Fitting a helical minibinder to a peptidase M15B domain

A protein surface that mixes charged and oily groups poses a double problem: a binder must cover the hydrophobic side chains without stranding the neighbouring charges away from water or a partner. This site, on a Peptidase M15B domain-containing protein from Campylobacterales, was such a surface, with arginines beside leucine, isoleucine and aromatic residues. All structures and changes in binding described here were computed, not measured.

Target sequence: MNRRDFLKVTAVPLFISAQNAFSMQNLNLLNPILDLEKIDIFEELPDEQNEKRDIYQDVFLESNYIKVLSSIRNKLKKIQSHVGYGNFNLISFDEIIKLADYISSIGSFSKEELDFFEYIFYYDPSIHGFYGQRISKNLTDKIDKNDVIKVSGTGHYLFKGHSHETYNRMLSDIGQSMVLTSGIRSIVKQSKLFLDKLANCEGNMSEASKSLAPPAYTYHTIADFDVGKKGFGYANFTPRFALTQEFIKMRSLKYIDMRYTINNRDGVRYEPWHVKVI

Starting binder, 92 residues: DDDDEENRYEILEMKEIVKLLIAEFDNVKDEPDRKEELKLLSETATEKIAVFEKSGKDLADNEEYQEALERLKKAQSEINELLKEDEDEDED

Folding the sequences together gives this model.
Amino acid sequence: MNRRDFLKVTAVPLFISAQNAFSMQNLNLLNPILDLEKIDIFEELPDEQNEKRDIYQDVFLESNYIKVLSSIRNKLKKIQSHVGYGNFNLISFDEIIKLADYISSIGSFSKEELDFFEYIFYYDPSIHGFYGQRISKNLTDKIDKNDVIKVSGTGHYLFKGHSHETYNRMLSDIGQSMVLTSGIRSIVKQSKLFLDKLANCEGNMSEASKSLAPPAYTYHTIADFDVGKKGFGYANFTPRFALTQEFIKMRSLKYIDMRYTINNRDGVRYEPWHVKVI
Amino acid sequence: DDDDEENRYEILEMKEIVKLLIAEFDNVKDEPDRKEELKLLSETATEKIAVFEKSGKDLADNEEYQEALERLKKAQSEINELLKEDEDEDED
């Protein structure tokens, strides 16, 4: 279903970012936490816009991991709902272990679940076509909360100093129609995103890593951030962002670059929204 | 050579942007309520053409780049023809 057919079917008003209407309503609008962290919730939706390709040589997660994948995803969802979307962007692995032990409705992580976390963090993703640089050394690495600043109205954080100054300069040069769609991502946050994508790809690791770096491999942990156009919704996480005036202005700026260009060597699809802080 | 790689990146990005715009036009062109989307696409095409002509002066002799620019201009013309038809029908 293309976006226009989707809009006609859902009868969602066009003036409120209609291109994302029905799927967004089903996934986002009934969650009270969404009203406090709206833009962050768009990042968590499955990327349904991946280009069609031949998957004959793709590498899949072994079937014996499917149950543990489901179990971890359920616990991470409960943890995120409990701490809030903004705090989840900063939460450490040790903190989620303590939280799960403390809150009986979440439940402690099993040995199998902890082993899977370690596997997904430490494995070599070049086996499935991801060639990006490892950014995080240890699963237990954490973000120093003294080094971050909350970006008002976004539900996201940026590192104080260069990243935050770069973002503010972009707001000045591009305009207030630009919005931060993803800032700092803890290892835990990136793990949730990657595991959610992996589940949506039915275990296809090759496909998942085209859209989302494996947990140890995100530049969001050290500097980078994503931007979008206010009201563009889910399309901000597709190549269609490249059609916006915000992207045109962004591409003229000499103090940033694009992390995942159309011809990048990391095995990641074109990501016009992803700002490389330089 | 860094200049050759940067030029290749610019060419590939231009081709992708033109492809995306044409795909969006194809999605919209048969919709009964297309007028506002066509206006947006026409404005987008105008801005992209201006940017590409400025940025492309070092690429003026590159056939692949000029072909992509010609495709964009053709798409803009088709968008504007449909937009004109919609404005004429609104007056009837």
């Amino acid at each position: 279903m293309n976006r226009r057919d989707f809009l006609k079917v859902t009868a969602v008003p066009l003036f409120i970012s209609a291109q994302n209407a029905f799927s967004m309503q089903n996934l986002n609008l009934l969650n009270p936490i969404l009203d406090l962290e709206k833009i962050d919730i768009f990042e968590e939706l499955p990327d349904e816009q991946n280009e069609k390709r031949d998957i004959y040589q793709d590498v899949f997660l072994e079937s014996n991991y499917i149950k543990v994948l489901s179990s971890i995803r359920n616990k991470l969802k409960k943890i995120q709902s409990h701490v809030g979307y903004g705090n989840f962007n900063l939460i450490s692995f040790d903190e989620i272990i303590k939280l799960a032990d403390y809150i009986s409705s979440i439940g402690s992580f099993s040995k199998e679940e902890l082993d899977f976390f370690e596997y997904i963090f430490y494995y070599d993703p070049s086996i499935h076509g991801f060639y990006g640089q490892r950014i995080s050394k240890n699963l237990t690495d954490k973000i120093d909360k003294n080094d971050v600043i909350k970006v008002s109205g976004t539900g996201h954080y940026l590192f104080k100093g260069h990243s935050h100054e770069t973002y503010n300069r972009m707001l000045s040069d591009i305009g207030q129609s630009m919005v931060l769609t993803s800032g700092i991502r803890s290892i835990v946050k990136q793990s949730k995103l990657f595991l959610d994508k992996l589940a949506n790809c039915e275990g296809n690791m090759s496909e998942a890593s085209k859209s989302l770096a494996p947990p140890a491999y995100t530049y969001h942990t050290i500097a980078d951030f994503d931007v979008g156009k206010k009201g563009f919704g889910y399309a901000n996480f597709t190549p269609r962002f490249a059609l916006t005036q915000e992207f045109i202005k962004m591409r003229s700026l000499k103090y940033i670059d694009m992390r995942y260009t159309i011809n990048n060597r990391d095995g990641v699809r074109y990501e016009p929204w992803h700002v490389k802080v330089i | 050579d860094d200049d050759d790689e940067e030029n290749r990146y610019e060419i590939l990005e231009m081709k992708e942007i033109v492809k995306l715009l044409i795909a969006e036009f194809d999605n919209v062109k048969d919709e009964p309520d297309r007028k506002e989307e066509l206006k947006l696409l026409s404005e987008t095409a105008t801005e992209k053409i201006a940017v590409f002509e400025k940025s492309g002066k070092d690429l003026a002799d590159n056939e692949e780049y000029q072909e992509a620019l010609e495709r964009l201009k053709k798409a803009q013309s088709e968008i504007n023809e449909l937009l004109k038809e919609d404005e004429d029908e609104d007056e009837d």

The binder began with its first helix against target helical residues P239, R240, L243 and R251 and loop residues including I262, N263 and Y270. Its second helix met target A242, L243, Q245 and I248. Each trial made replacements in the template, meaning the best design up to that point.

Trial 1. E13→R and E24→K reversed two charges on the first helix. Binder E13 had formed a salt bridge with target R251 and a hydrogen bond with target Y270, while binder E24 had paired with target R240. Following these replacements, the complex showed impaired predicted binding, and the template was kept. No reliable binding geometry emerged. Placing positive charges opposite arginines probably caused repulsion, though the two effects were not separated.

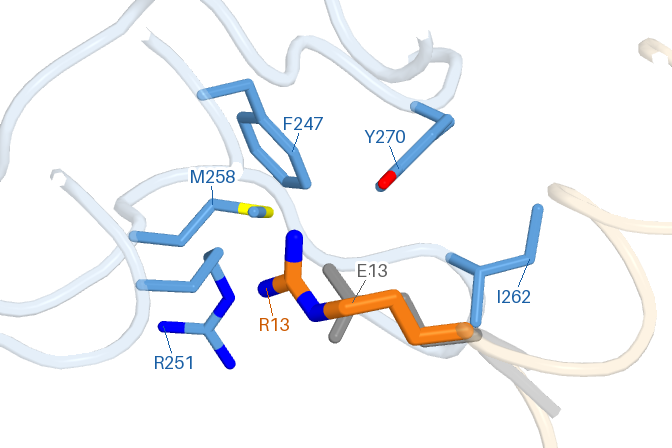
E13→R overlaid on the template's pose, with the old side chain gray, the new one orange, and target residues including R251 and Y270 blue. In every panel, a dashed line is a polar contact in that particular model; the text goes by what most predictions agree on, which may be fewer bonds.

Trial 2. E13→Y and E24→D altered the same arginine partners, while V51→F enlarged a second-helix residue that had grazed target I248. Predicted binding went down, and the variant could not be placed with confidence. Tyrosine lacks glutamate's charge, aspartate has less reach and phenylalanine needs more room than valine, so any of them might have contributed.

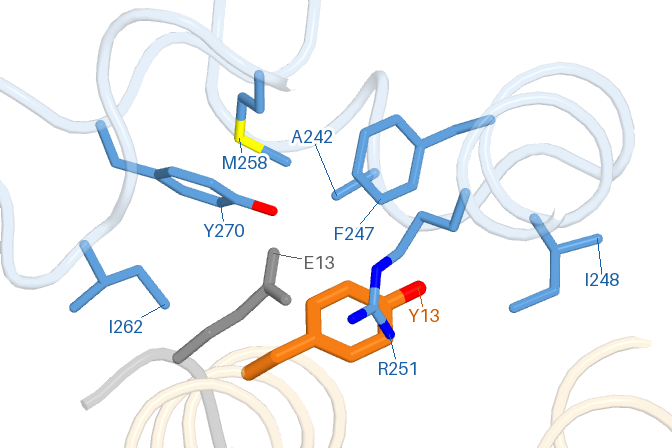
E13→Y among target residues including F247, R251 and Y270.

Trial 3. L12→Q made a leucine lying against target I262 and N263 polar, and V51→L lengthened the side chain near target I248. Modelled binding, given this pair, dropped. The new contacts were uncertain, but poorer hydrophobic cover for I262 was one possible cause and crowding at binder position 51 another.

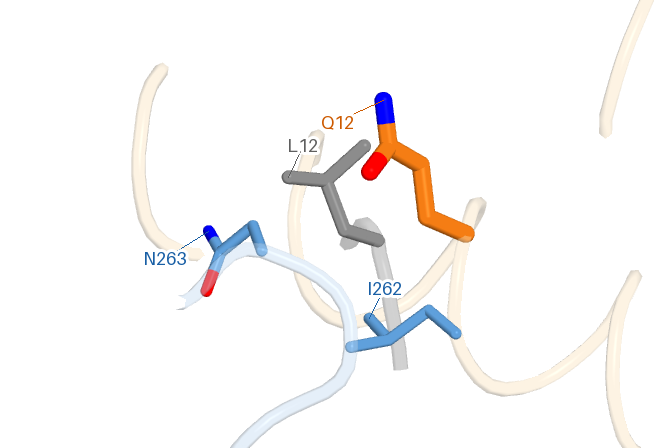
L12→Q beside target I262 and N263.

Trial 4. E10→Q neutralized a residue with no persistent target contact, and E16→D shortened one that had rested on target I262 and Y270. With both in place, the binder plausibly bound worse, according to the prediction, and its position was unresolved. Glutamate's methylene groups can provide useful packing, and aspartate may have been too short to supply it.

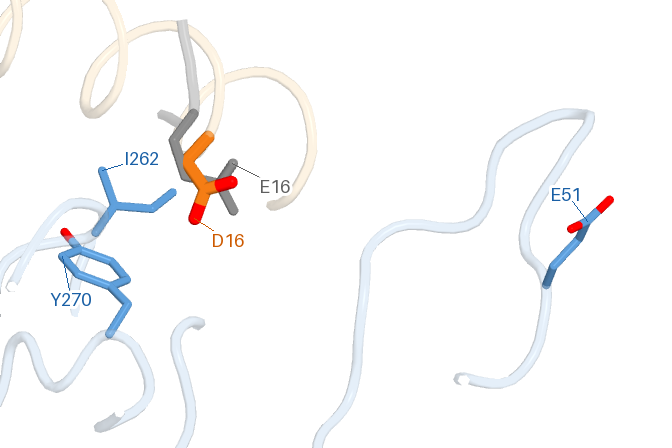
E16→D with target E51, I262 and Y270.

Trial 5. E16→I, made alone, put a hydrophobic side chain where glutamate had met target I262 and Y270. The variant was expected to fall short of the template in binding. It yielded no dependable structure of the complex. Hydrophobicity alone was apparently insufficient here, and the position may have suited glutamate's flexible, unbranched stem and polar tip.

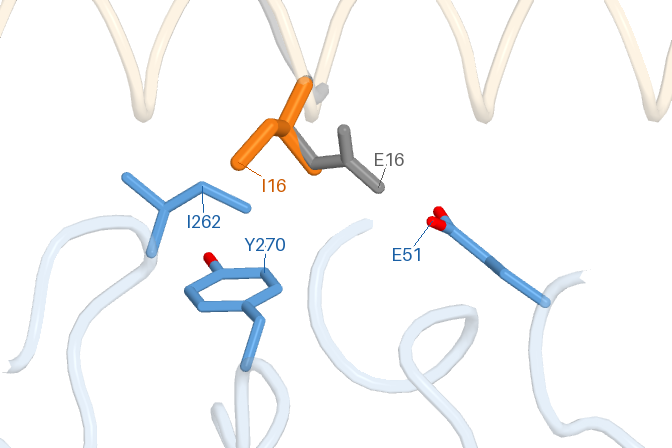
E16→I superimposed on the template's pose near target E51, I262 and Y270.

Trial 6. D30→K reversed the charge of a first-helix residue that had no regular contact with the target. Following this replacement, the complex showed improved computed binding, and the variant became the template. Binder K30 made no lasting contact either, but the pose shifted and binder Y9 lost its hydrogen bond to target R251. The contacts did not explain the gain.

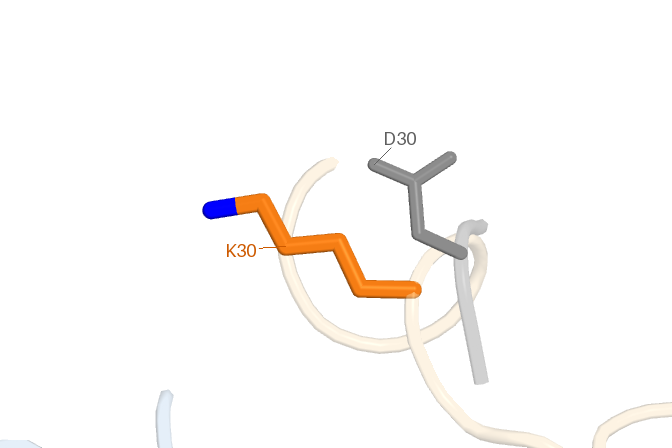
D30→K with the old binder laid onto the new pose and no target residue near enough to draw.

Trial 7. L40→N exchanged a second-helix leucine, which had no steady partner on the target, for a small amide. Predicted binding stayed about where it was, so the template kept L40. The asparagine also found no partner. Elsewhere, binder E24 and E47 gained contact with target L243 and I248, respectively, while binder K48 lost touch with L243. Position 40 seemed to contribute little directly.

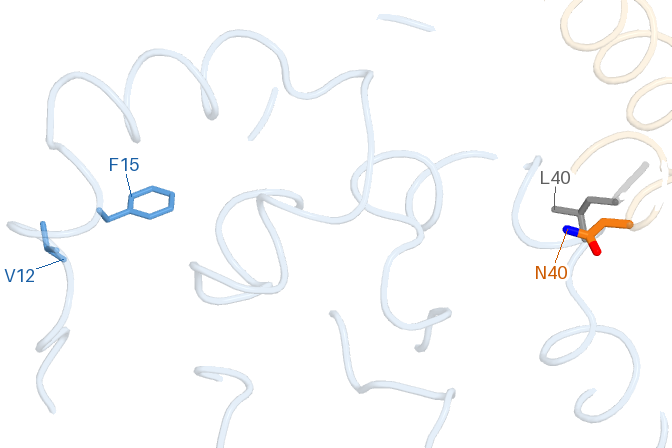
L40→N with target V12 and F15.

Trial 8. E5→R, E13→D and E16→F changed three first-helix glutamates. Binder E5 had formed a salt bridge with target R265, E13 had engaged target R251 and Y270, and E16 had lain against target I262 and Y270. Computed binding dropped sharply, leaving no trustworthy pose. Charge repulsion at position 5, lost reach at 13 and excess bulk at 16 were all reasonable suspects.

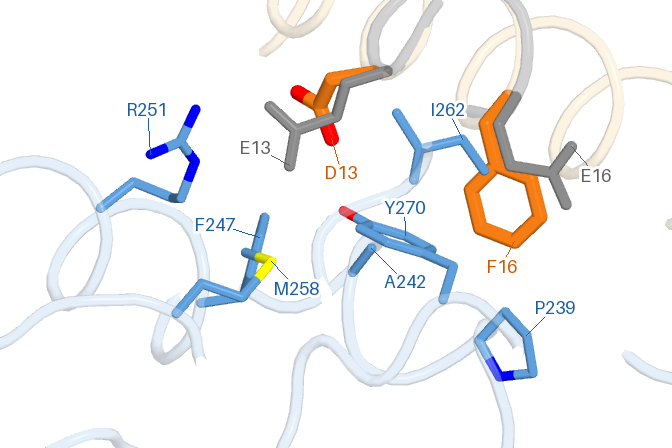
E16→F and E13→D overlaid on the template's pose, with target residues including R251, I262 and Y270.

Trial 9. L20→N replaced the leucine nestled against target P239 and L243. With asparagine in place, the binder was predicted to bind far worse, and its placement became uncertain. Because this replacement stood alone, the loss could be assigned to position 20. Proline and leucine side chains offer an amide no hydrogen bonds, so this patch probably needed a nonpolar partner.

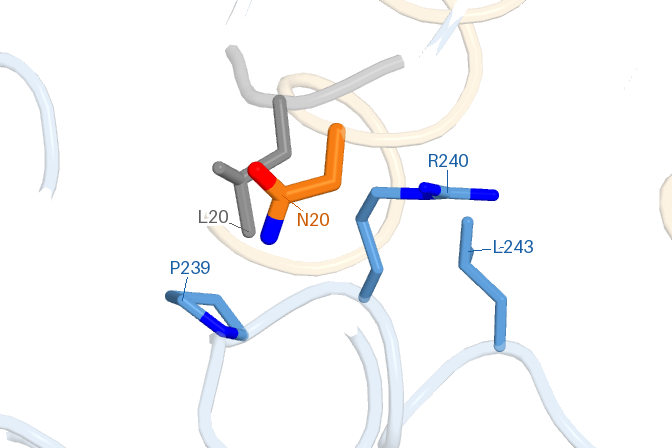
L20→N facing target P239, R240 and L243.

Trial 10. E24→N removed the charge paired with target R240. K48→R replaced a lysine that had hydrogen-bonded to the backbone of target A242 and leaned on target L243 and I248. The variant was expected to roughly equal the template in binding and was not carried forward. In a shifted pose, binder N24 only brushed L243, binder R48 lay against I248, and binder L12 gained contact with target E48. The R240 salt bridge thus appeared dispensable, unless the other changes had compensated for it.

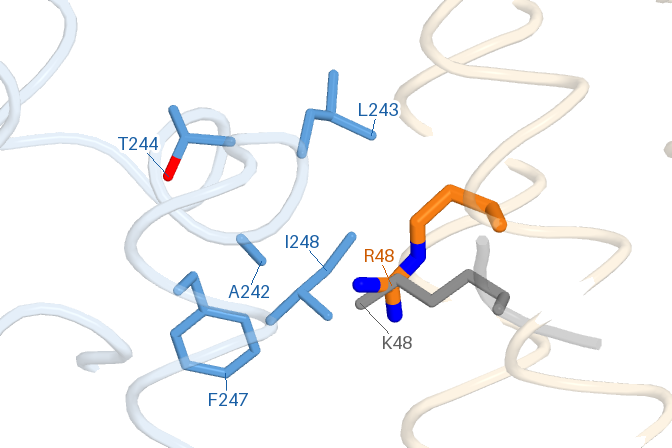
K48→R among target residues including A242, L243 and I248.

Trial 11. Y9→E put an acid in place of a tyrosine that had rested against target T261, I262 and N263. Following the replacement, the complex showed improved predicted binding, and E9 entered the template. The glutamate kept contact with T261 and N263 and formed a salt bridge with target R251. That charge pairing probably outweighed the loss of the ring's contact with I262.

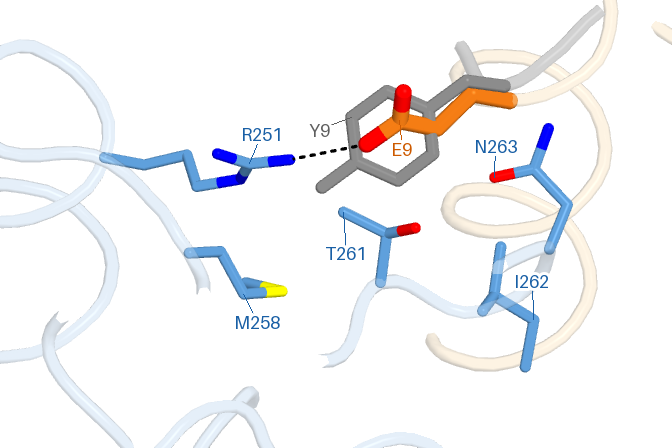
Y9→E with target R251, M258, T261, I262 and N263.

Trial 12. E43→K changed a second-helix residue with no consistent target contact, and K48→W replaced the lysine that met the target's A242 backbone and I248. Modelled binding went up substantially, and both replacements joined the template. Binder W48 retained the backbone hydrogen bond and lay against target F247, I248 and R251, whereas binder K43 only skimmed target Q245. Binder E10 gained a salt bridge to R251 as binder E9 traded its own for a hydrogen bond to target T261, and binder E24 picked up contact with target L243. Tryptophan, which combines a broad ring with a hydrogen-bond donor, was the likelier contributor, but it was not tested alone.

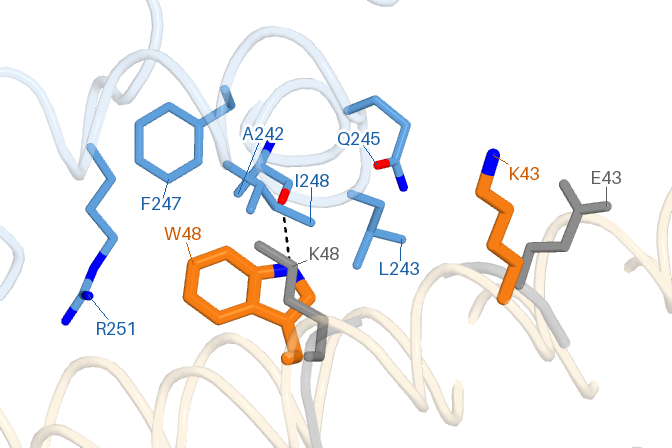
K48→W and E43→K with target residues including A242, Q245, F247, I248 and R251.

Trial 13. I17→V trimmed a residue in light contact with target A242, L243 and Y270, while W48→M removed the ring that engaged target A242, F247, I248 and R251. Predicted binding, given these replacements, dropped steeply. Binder V17 kept the same faint contacts. Binder M48 touched L243 and I248 but lacked the hydrogen bond and the packing against F247 and R251, and binder E9 lost its packing against target N263. This suggested that a flexible hydrophobic chain could not stand in for tryptophan, although a cost from valine remained possible.

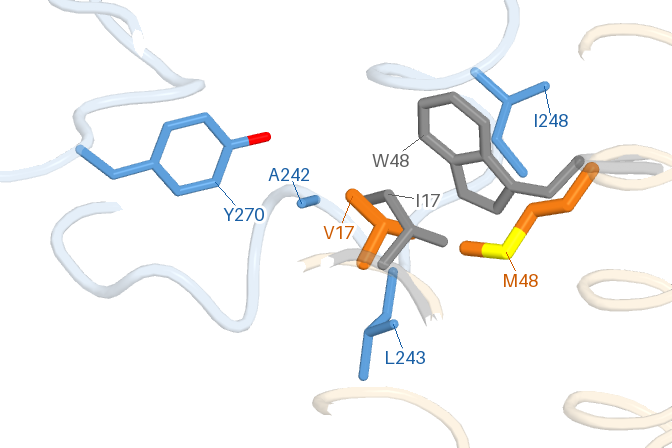
W48→M and I17→V, with the old binder laid onto the new pose, near target A242, L243, I248 and Y270.

Trial 14. E13→L and E47→I made two acidic positions hydrophobic. Binder E13 had bridged to target R251 and hydrogen-bonded to target Y270, and binder E47 had hydrogen-bonded to target Q245. With both replacements in place, the modelled binder plausibly bound far worse. No credible arrangement was found. Neither new side chain could form such bonds, which may have left the target's polar groups without partners.

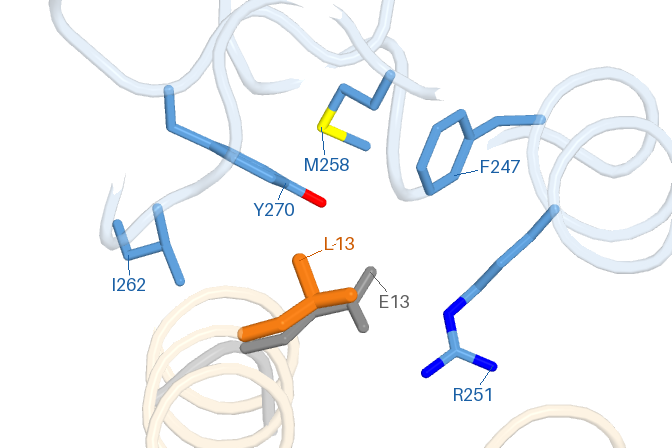
E13→L superimposed on the template's pose, near target residues including F247, R251 and Y270.

Trial 15. E13→Y again replaced the glutamate serving target R251 and Y270, this time with L21→R at a leucine that had lightly touched target L243. The variant was expected to fall far short of the template in binding, and its contacts could not be established. Losing the carboxylate was a likely cause, though adding a charge beside L243 could also have hurt.

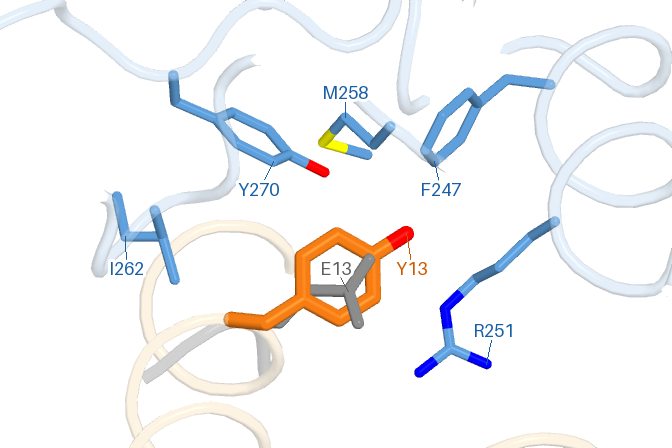
E13→Y overlaid on the template's pose with target F247, R251, M258, I262 and Y270.

Trial 16. E5→D and E47→D shortened the acids that met target R265 and Q245, respectively, and S55→E replaced a serine with no sustained target contact. Following these replacements, the complex showed improved computed binding, and the variant became the template. Binder D5 kept the salt bridge, D47 kept the hydrogen bond, and E55 formed a new salt bridge with target R251. That added pairing was the simplest explanation, though the trial did not isolate it.

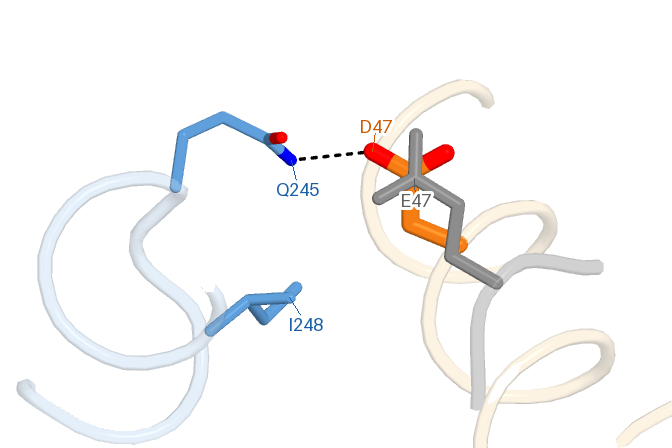
E47→D beside target Q245 and I248.

The design from trial 16 was the best overall. It carried E5→D, Y9→E, D30→K, E43→K, E47→D, K48→W and S55→E, had a confidently modelled interface, and was predicted to bind far better than the starting binder.

Final sequence: DDDDDENREEILEMKEIVKLLIAEFDNVKKEPDRKEELKLLSKTATDWIAVFEKEGKDLADNEEYQEALERLKKAQSEINELLKEDEDEDED

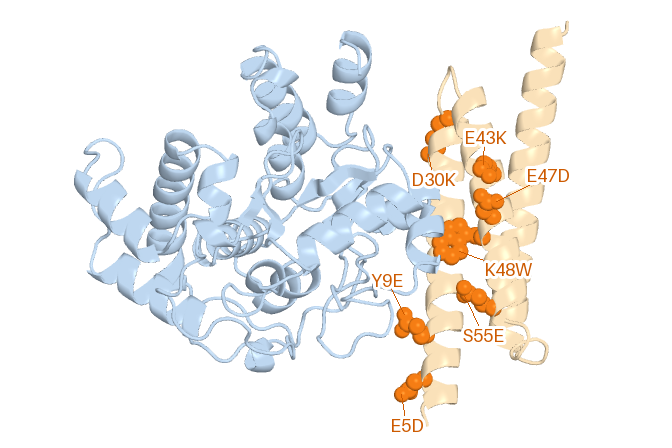
The whole final complex, with the target pale blue, the binder pale orange and side chains that differ from the start as orange spheres.

On the polar side, the predictions favored acids facing the target's arginines. Binder E10, E13 and E55 gathered around target R251, with E13 also bonding to target Y270. Either acid served at binder position 5, opposite target R265, and at 47, opposite target Q245. Glutamate was preferred to tyrosine at binder position 9, where it ended up hydrogen-bonded to target T261 and the backbone of I262 and N263. The pairing of binder E24 with target R240 seemed more negotiable, and binder K30 helped for no evident reason.

For packing, the predictions favored binder L20 over target P239 and L243, binder L12 and the stem of E16 against target I262, and a tryptophan at binder position 48 that covered target F247, I248 and R251 while bonding to the A242 backbone. The clearest replacements to avoid were L20→N and E16→I, each unfavorable alone. Every variant that replaced binder E13, L12, V51 or W48 also lost predicted binding, although always alongside other changes.